# Editing an antibody Fv against the HTH-type transcriptional activator TipA

The target, TipA from a Bacillota bacterium, possibly one domain of the protein: MTNKEKFEGFKQKLIDDNEKKYGKEIREKYGEDTVNKSNAKMMNLTEEQYEKMIQVGKELEETLAEAFKTGDPAGELAQKAADLHKQWLGFSWPQYNKEAHAGLAQMYVEDERFTAYYDKEQPGTAEFLRDAIFIYTGMEK

The starting heavy and light chains, each numbered sequentially: VH: QVQLLQSGAELVRPGSSVKISCKASGYTFTSHSIHWVKQRPGQGLEWIGQIYISSGAAHYNGNFRDKATLTADKSSSTAYMHLSSLTSEDSAVYFCARRYIGTNALAYWGQGTLVTVSA VL: DIQMTQSPASLSVSVGETVTITCRASENINNQLIWYQQKQGKSPQLLVYAASKLADGVPSRFSGSGSGTQYSLKINSLQSEDFGSYYCQHSYNLQWTFGAGTKLEIK

Computed backbone of the complex, before any changes:
Amino acid sequence: MTNKEKFEGFKQKLIDDNEKKYGKEIREKYGEDTVNKSNAKMMNLTEEQYEKMIQVGKELEETLAEAFKTGDPAGELAQKAADLHKQWLGFSWPQYNKEAHAGLAQMYVEDERFTAYYDKEQPGTAEFLRDAIFIYTGMEK
Amino acid sequence: QVQLLQSGAELVRPGSSVKISCKASGYTFTSHSIHWVKQRPGQGLEWIGQIYISSGAAHYNGNFRDKATLTADKSSSTAYMHLSSLTSEDSAVYFCARRYIGTNALAYWGQGTLVTVSA
Amino acid sequence: DIQMTQSPASLSVSVGETVTITCRASENINNQLIWYQQKQGKSPQLLVYAASKLADGVPSRFSGSGSGTQYSLKINSLQSEDFGSYYCQHSYNLQWTFGAGTKLEIK
Repeated sequence: MTNKEKFEGFKQKLIDDNEKKYGKEIREKYGEDTVNKSNAKMMNLTEEQYEKMIQVGKELEETLAEAFKTGDPAGELAQKAADLHKQWLGFSWPQYNKEAHAGLAQMYVEDERFTAYYDKEQPGTAEFLRDAIFIYTGMEK
Repeated sequence: QVQLLQSGAELVRPGSSVKISCKASGYTFTSHSIHWVKQRPGQGLEWIGQIYISSGAAHYNGNFRDKATLTADKSSSTAYMHLSSLTSEDSAVYFCARRYIGTNALAYWGQGTLVTVSA
Repeated sequence: DIQMTQSPASLSVSVGETVTITCRASENINNQLIWYQQKQGKSPQLLVYAASKLADGVPSRFSGSGSGTQYSLKINSLQSEDFGSYYCQHSYNLQWTFGAGTKLEIK
């Protein structure tokens, strides 16, 4: 099995796991076509693009942890975390939309599985990120 | 519209405990933390803590860490505050509150619950 | 913890006057300053957040200002419904601290 074939199999497993865990809710919220286009974009990532996505995701997690300690979702660090989250979404989202970004952030606090992911180190992180994204997208109040 | 409806006034003895409820309506309960605030008669406001409803985790003002316990029931959209080992210092009006989304401002307040600790 | 010093503790004024209430934080709170109004026997009501943003439905005669450690609430052309207590609050570092309050009374 070539390195390319191992990488394609790995990407397919990630998509399959995400579909199993969240697929029904995401398709209900965003539609079948949107989810299928996002999955296709993920499968089309090169190894270099995938490594960049992982790096952005790691930088997001680190920045978000520091921003949470400030308690200020409008602050420089929190807004940087929101921008990194947008960048991270860019690897799977065919087109960026502010309303969709805010809607995803709202799901992070409405769905226990998303909440648990962001809150695994610090309870309240999901709500903080949602607030930071609402400011970032202009959906605050 | 967002509403927070609290349980009624309590008259209790020193050394006992009380549980105050805050029923939320008009929004998705799990998506917003609930804050609790104390106000002694003729005095200012003091933050007690907040509970993140989706996870059930709570953060407390250090002055209340051994006094208050915050919980929530997702199925009834109700937050609770349990106050233990009551003394006259705990006689106060207690408010629940919710923030504006995307801010730290407490925009929505319950009507308050008077707790009177009397010997 | 970051302390809030609110002044004055009380103020006796007439309708039509302009008043200023101040809050000083013991440390920089990066404009995480909030103002509330509380009428006797009622719940607090949000007036201003993020130091200067008016909450929905708040009359334009109210304004918030300041930065760093120094913040003010100004009420222009005071109306009879403006009497009551006013509290500042910071929310910096997930610390939710109120000022001691200012009681605004009719002269």

All structures and outcomes here are computed, not measured.

## Trial 1: S to L at heavy 54

Is the starting design, our first template, improved by changing S to L at heavy position 54?

Result: It appears not; predicted binding is about the same, and the template stays.

In CDR-H2, heavy S54 rests against target T115 and hydrogen-bonds to it. Leucine cannot make that bond, but it reaches farther, touching target E110 and E112 as well as T115. The broader contact may roughly offset the lost bond.

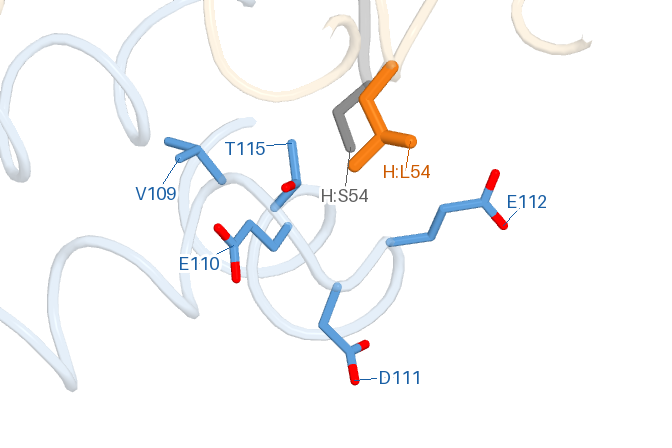
S to L at heavy 54 near target E110, E112 and T115, with the old side chain gray, the new one orange and target residues blue. Throughout, dashed lines are the polar contacts of just the one model drawn; some don't hold up in repeat predictions, and the text doesn't count them.

## Trial 2: T to R at heavy 30

After changing T to R at heavy position 30, how does the binder compare with the template?

Result: It is predicted to bind far better, and becomes the template.

Heavy T30, in CDR-H1, only grazes target V109 and E110. Arginine lies along target E110, hydrogen-bonds to its backbone and forms a salt bridge with E112. A long, positive side chain plausibly suits this acidic patch, even though heavy S54 loses its bond to target T115.

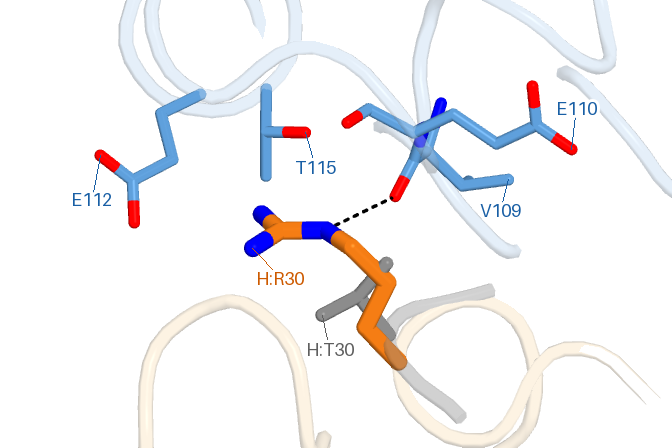
T to R at heavy 30, with target V109, E110, E112 and T115.

## Trial 3: Y to W at heavy 52

Will the variant with Y to W at heavy position 52 bind the target worse?

Result: No, it is predicted to bind better, and the edit is carried forward.

Heavy Y52, in CDR-H2, sits against target P123, G124 and E127. Tryptophan keeps these contacts and extends to target F68, so the larger ring probably covers this surface more fully. Heavy R30 and K74 both lose their salt bridges to target E112, which suggests those bridges are dispensable.

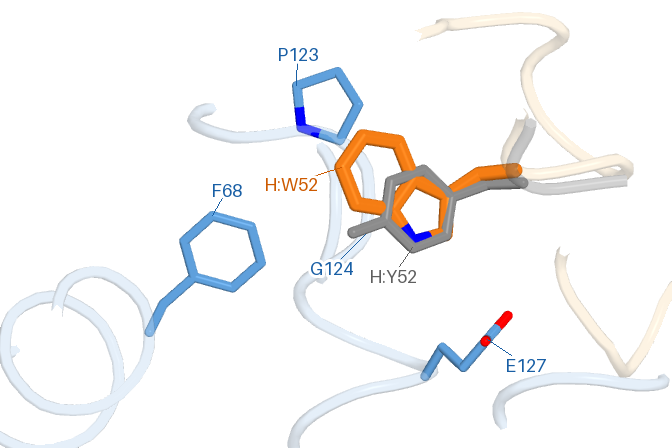
Y to W at heavy 52, with target F68, P123, G124 and E127.

## Trial 4: L to N at light 94

How should the variant with L to N at light position 94 rank against the template?

Result: Below it in predicted binding, so leucine stays.

Light L94, in CDR-L3, leans on target F68 and G71. Asparagine replaces this with a hydrogen bond to the F68 backbone. Heavy T28, S31 and K74 gain contacts, but light K53 loses its salt bridge to target E140, and light Y92 leaves target D72. The cost may lie in these wider shifts.

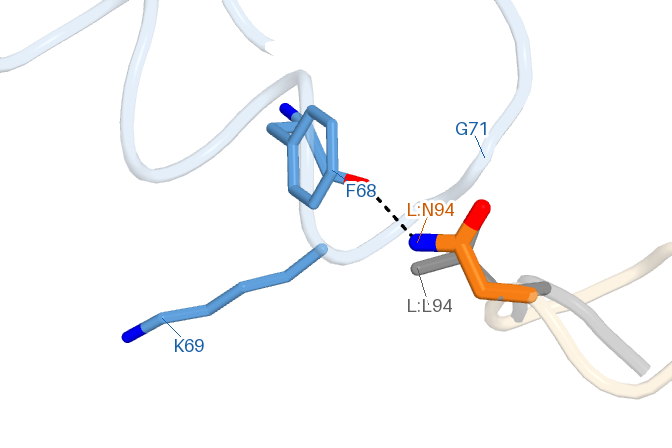
L to N at light 94, with target F68, K69 and G71.

## Trial 5: S to L at heavy 54, alongside R30 and W52

Is the current template improved by changing S to L at heavy position 54?

Result: It appears not; predicted binding worsens, and the edit is dropped.

Here heavy S54 only brushes target T115. Leucine settles against target E112 and T115, while heavy R30 loses its contact with E112. The two side chains may be competing for space. An edit that is neutral in one setting can be costly in another.

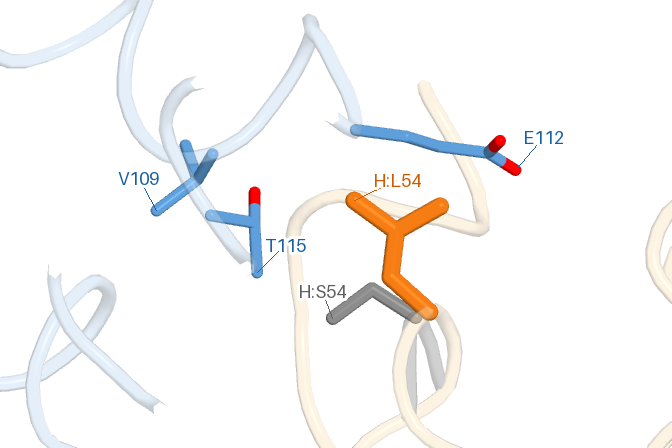
S to L at heavy 54, with target V109, E112 and T115.

## Trial 6: S to I at heavy 33, R to M at heavy 99, D to E at light 56

With S to I at heavy position 33, R to M at heavy position 99 and D to E at light position 56, how does the binder compare with the template?

Result: It is predicted to bind far worse, and none of the edits is kept.

In the template, heavy S33 hydrogen-bonds to target E127, heavy R99 forms salt bridges with target E127 and D131, and light D56 pairs with target K141. The variant cannot be placed reliably on the target, so its contacts are unknown. Putting nonpolar side chains against the target's acids is a plausible cause, but no edit can be singled out.

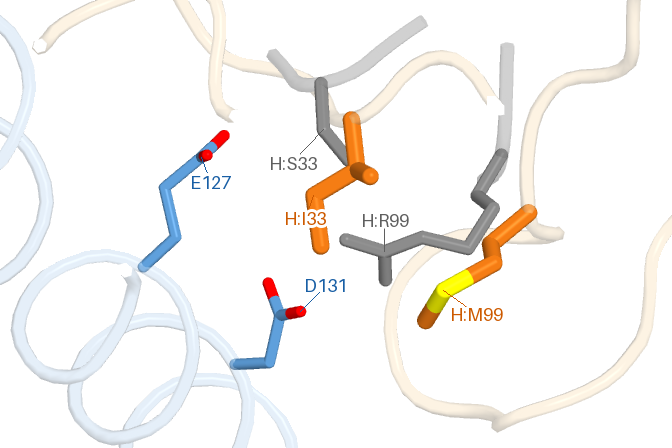
R to M at heavy 99 and S to I at heavy 33, with target E127 and D131.

## Trial 7: S to R at heavy 54, K to R at light 53, D to N at light 56

Will combining S to R at heavy position 54, K to R at light position 53 and D to N at light position 56 make binding worse?

Result: Yes, predicted binding is worse, and the template stands.

Heavy R54 goes well beyond serine's faint contact, hydrogen-bonding to target T115 and the backbones of V109 and E110. It also lies against target E112, which heavy R30 gives up. In CDR-L2, light R53 preserves the salt bridge to target E140, but neutral N56 loses the one to K141. That loss or crowding near heavy R30 could outweigh the new bonds; this trial cannot separate them.

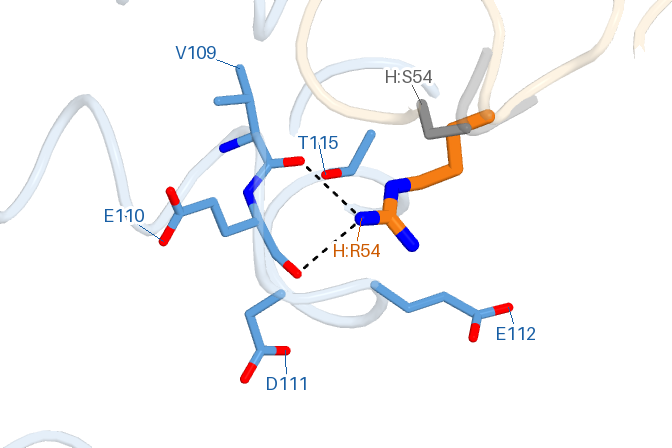
S to R at heavy 54, with target V109, E110, E112 and T115.

## Trial 8: T to Y at heavy 103

Where should the variant with T to Y at heavy position 103 rank against the template?

Result: Level with it in predicted binding, so the template is unchanged.

Heavy T103, in CDR-H3, has no lasting contact with the target. Tyrosine reaches target A74, I135 and E140. However, light K53 loses its bridge to E140, light Y92 loses its bond to target D72, and heavy R99 comes close to the similarly charged target R130. Gains and losses seem to cancel.

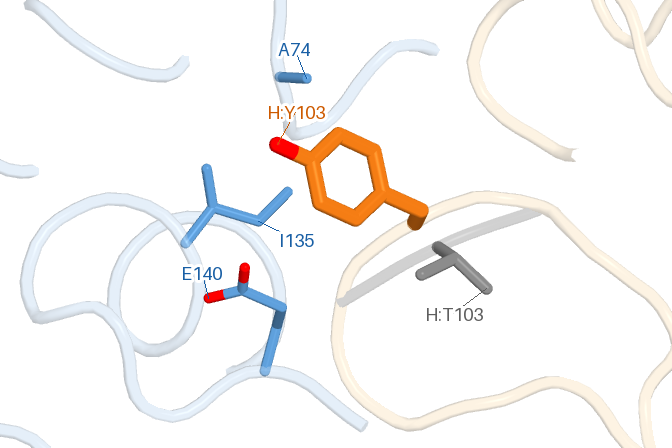
T to Y at heavy 103, with target A74, I135 and E140.

## Trial 9: R to M at heavy 30

Is the binder improved by changing R to M at heavy position 30?

Result: It appears not; predicted binding worsens, and arginine stays.

Methionine touches target E110 and E112 as arginine does, but lacks the positive charge and the hydrogen bond to the E110 backbone. New contacts from heavy T28, S31 and S54 do not make up the difference. Since both threonine and methionine fall short, arginine's charged, hydrogen-bonding tip probably matters beyond its length.

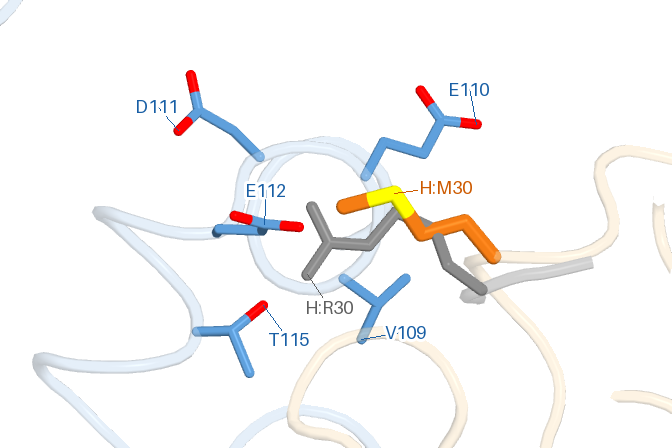
R to M at heavy 30, with target V109, E110 and E112.

## Trial 10: S to E at heavy 31

Following S to E at heavy position 31, how does the binder compare with the template?

Result: It is predicted to bind far worse, and the edit is discarded.

Heavy S31, in CDR-H1, touches target V109 and bonds through its backbone to target R130. Glutamate keeps both contacts and adds a hydrogen bond to target Q106, but it also presses a negative charge against target E110. That repulsion is the likeliest cause, although contacts shift elsewhere too, including around target D72.

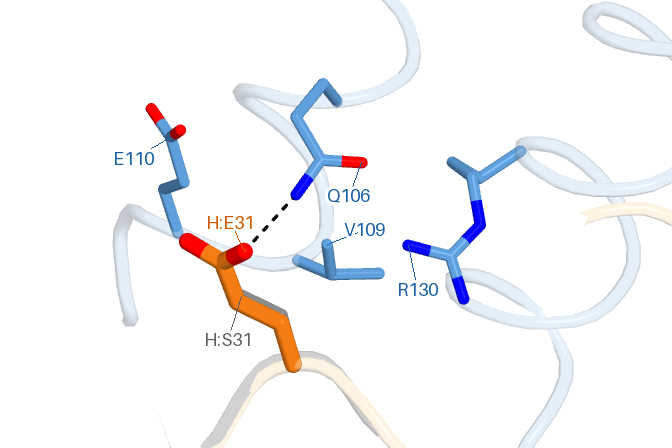
S to E at heavy 31, with target Q106, V109, E110 and R130.

## Trial 11: S to L at heavy 54, R to K at heavy 99, T to Y at heavy 103

Will a heavy chain with S to L at position 54, R to K at position 99 and T to Y at position 103 bind the target worse?

Result: No, it is predicted to bind better, and all three edits enter the template.

Heavy L54 replaces serine's slight contact with a fit against target E110, E112 and T115, and heavy Y103 again reaches target A74, I135 and E140. Heavy K99 keeps arginine's salt bridge to target D131 but not to E127. Heavy W52 now hydrogen-bonds to E127 and leaves target F68.

On this same template, L54 alone is predicted to hurt and Y103 alone to change little. Does K99 then deserve the credit? It is never tried alone and the edits may interact, so the gain belongs to the combination.

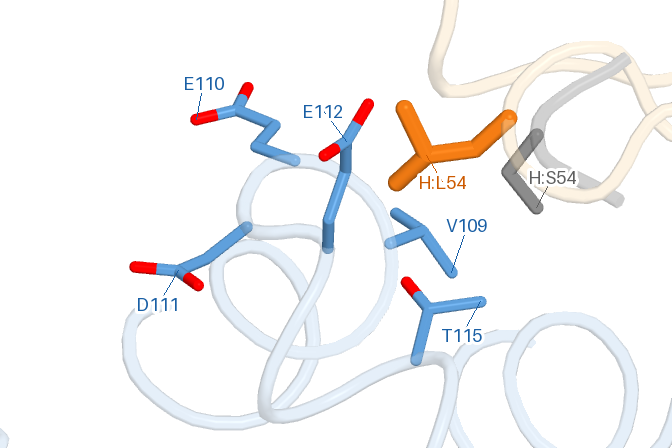
S to L at heavy 54, with target E110, E112 and T115.

## Trial 12: S to G at heavy 31

How should the variant with S to G at heavy position 31 rank against the template?

Result: About level in predicted binding, so serine stays.

In this template, heavy S31 hydrogen-bonds to target Q106 and touches V109. Glycine gives up both but keeps the backbone bond to target R130. The serine side chain thus seems to contribute little, which fits the idea that glutamate's penalty comes from the charge and bulk it adds.

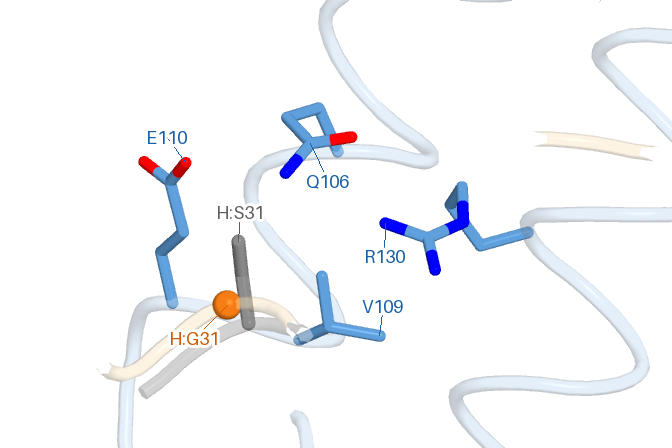
S to G at heavy 31, with target Q106, V109, E110 and R130.

## Trial 13: L to S at light 94

Is the binder improved by changing L to S at light position 94?

Result: It appears not; predicted binding hardly changes, and the template is kept.

Serine only skims target F68, T70 and G71, giving up leucine's closer fit at no clear cost. Losing leucine is therefore unlikely to explain asparagine's poorer outcome by itself. The templates differ, and the contacts at this position do not settle the matter.

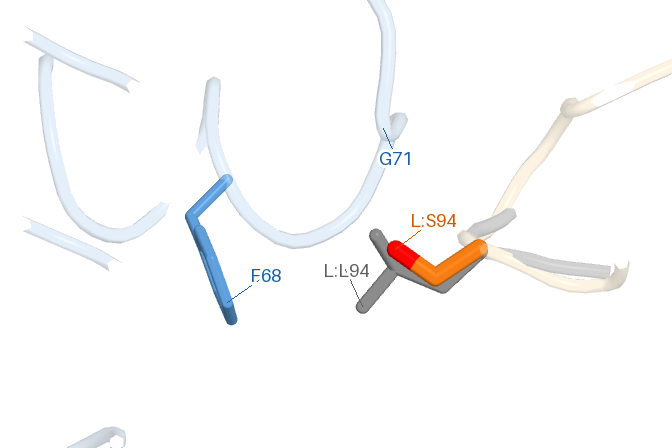
L to S at light 94, with target F68 and G71.

## Trial 14: T to N at heavy 28

After changing T to N at heavy position 28, how does the binder compare with the template?

Result: It is predicted to bind comparably, and the edit is not adopted.

Heavy T28, in CDR-H1, rests against target E110. Asparagine hydrogen-bonds to E110, but heavy R30 loses its bond to that residue's backbone. One polar contact appears simply to replace another.

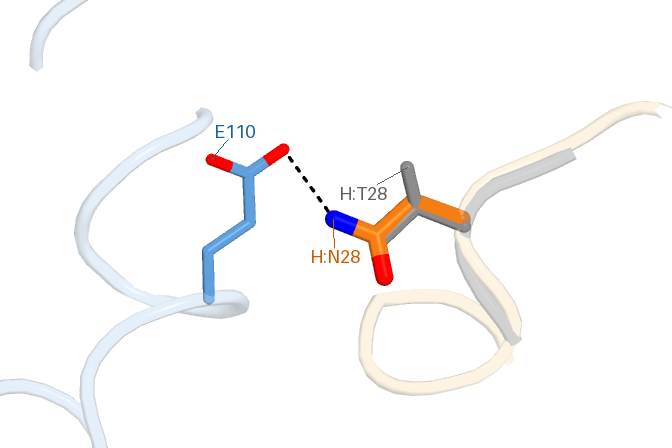
T to N at heavy 28, with target E110.

## The best design and what TipA wants

The best design comes from trial 11 and is predicted to bind far better than the start, with a confidently modelled interface. Its edits are all in the heavy chain: T to R at 30, Y to W at 52, S to L at 54, R to K at 99 and T to Y at 103.

Its sequences: VH: QVQLLQSGAELVRPGSSVKISCKASGYTFRSHSIHWVKQRPGQGLEWIGQIWILSGAAHYNGNFRDKATLTADKSSSTAYMHLSSLTSEDSAVYFCARKYIGYNALAYWGQGTLVTVSA VL: DIQMTQSPASLSVSVGETVTITCRASENINNQLIWYQQKQGKSPQLLVYAASKLADGVPSRFSGSGSGTQYSLKINSLQSEDFGSYYCQHSYNLQWTFGAGTKLEIK

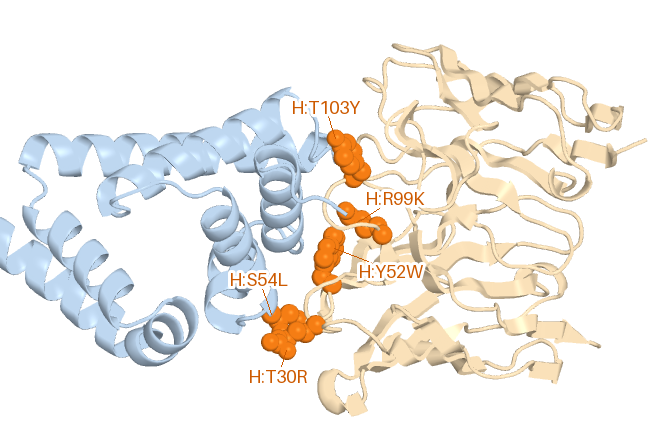
The final complex, with the target pale blue, the binder pale orange and side chains that differ from the start as orange spheres.

The predictions most clearly favor a long, positive hydrogen-bond donor at heavy 30, facing target E110, and a large aromatic at heavy 52, over target P123, G124 and E127. Heavy 31 tolerates serine or glycine, with its backbone bonded to target R130. Heavy L54, K99 and Y103 are favored as a set.

The best model also keeps small, polar heavy S33 at target E127, a positive heavy 99 at target D131 and acidic light D56 at target K141, though none is tested alone. Heavy I101 covers target R130 and F134, while light Y92, N93 and L94 meet the target from F68 to D72.

The predictions disfavor an acid at heavy 31, methionine in place of heavy R30, asparagine at light 94, and leucine added alone at heavy 54 once R30 and W52 are present. They also caution against removing polar partners of target E127 and D131 together, and against valuing a new contact without checking what it displaces.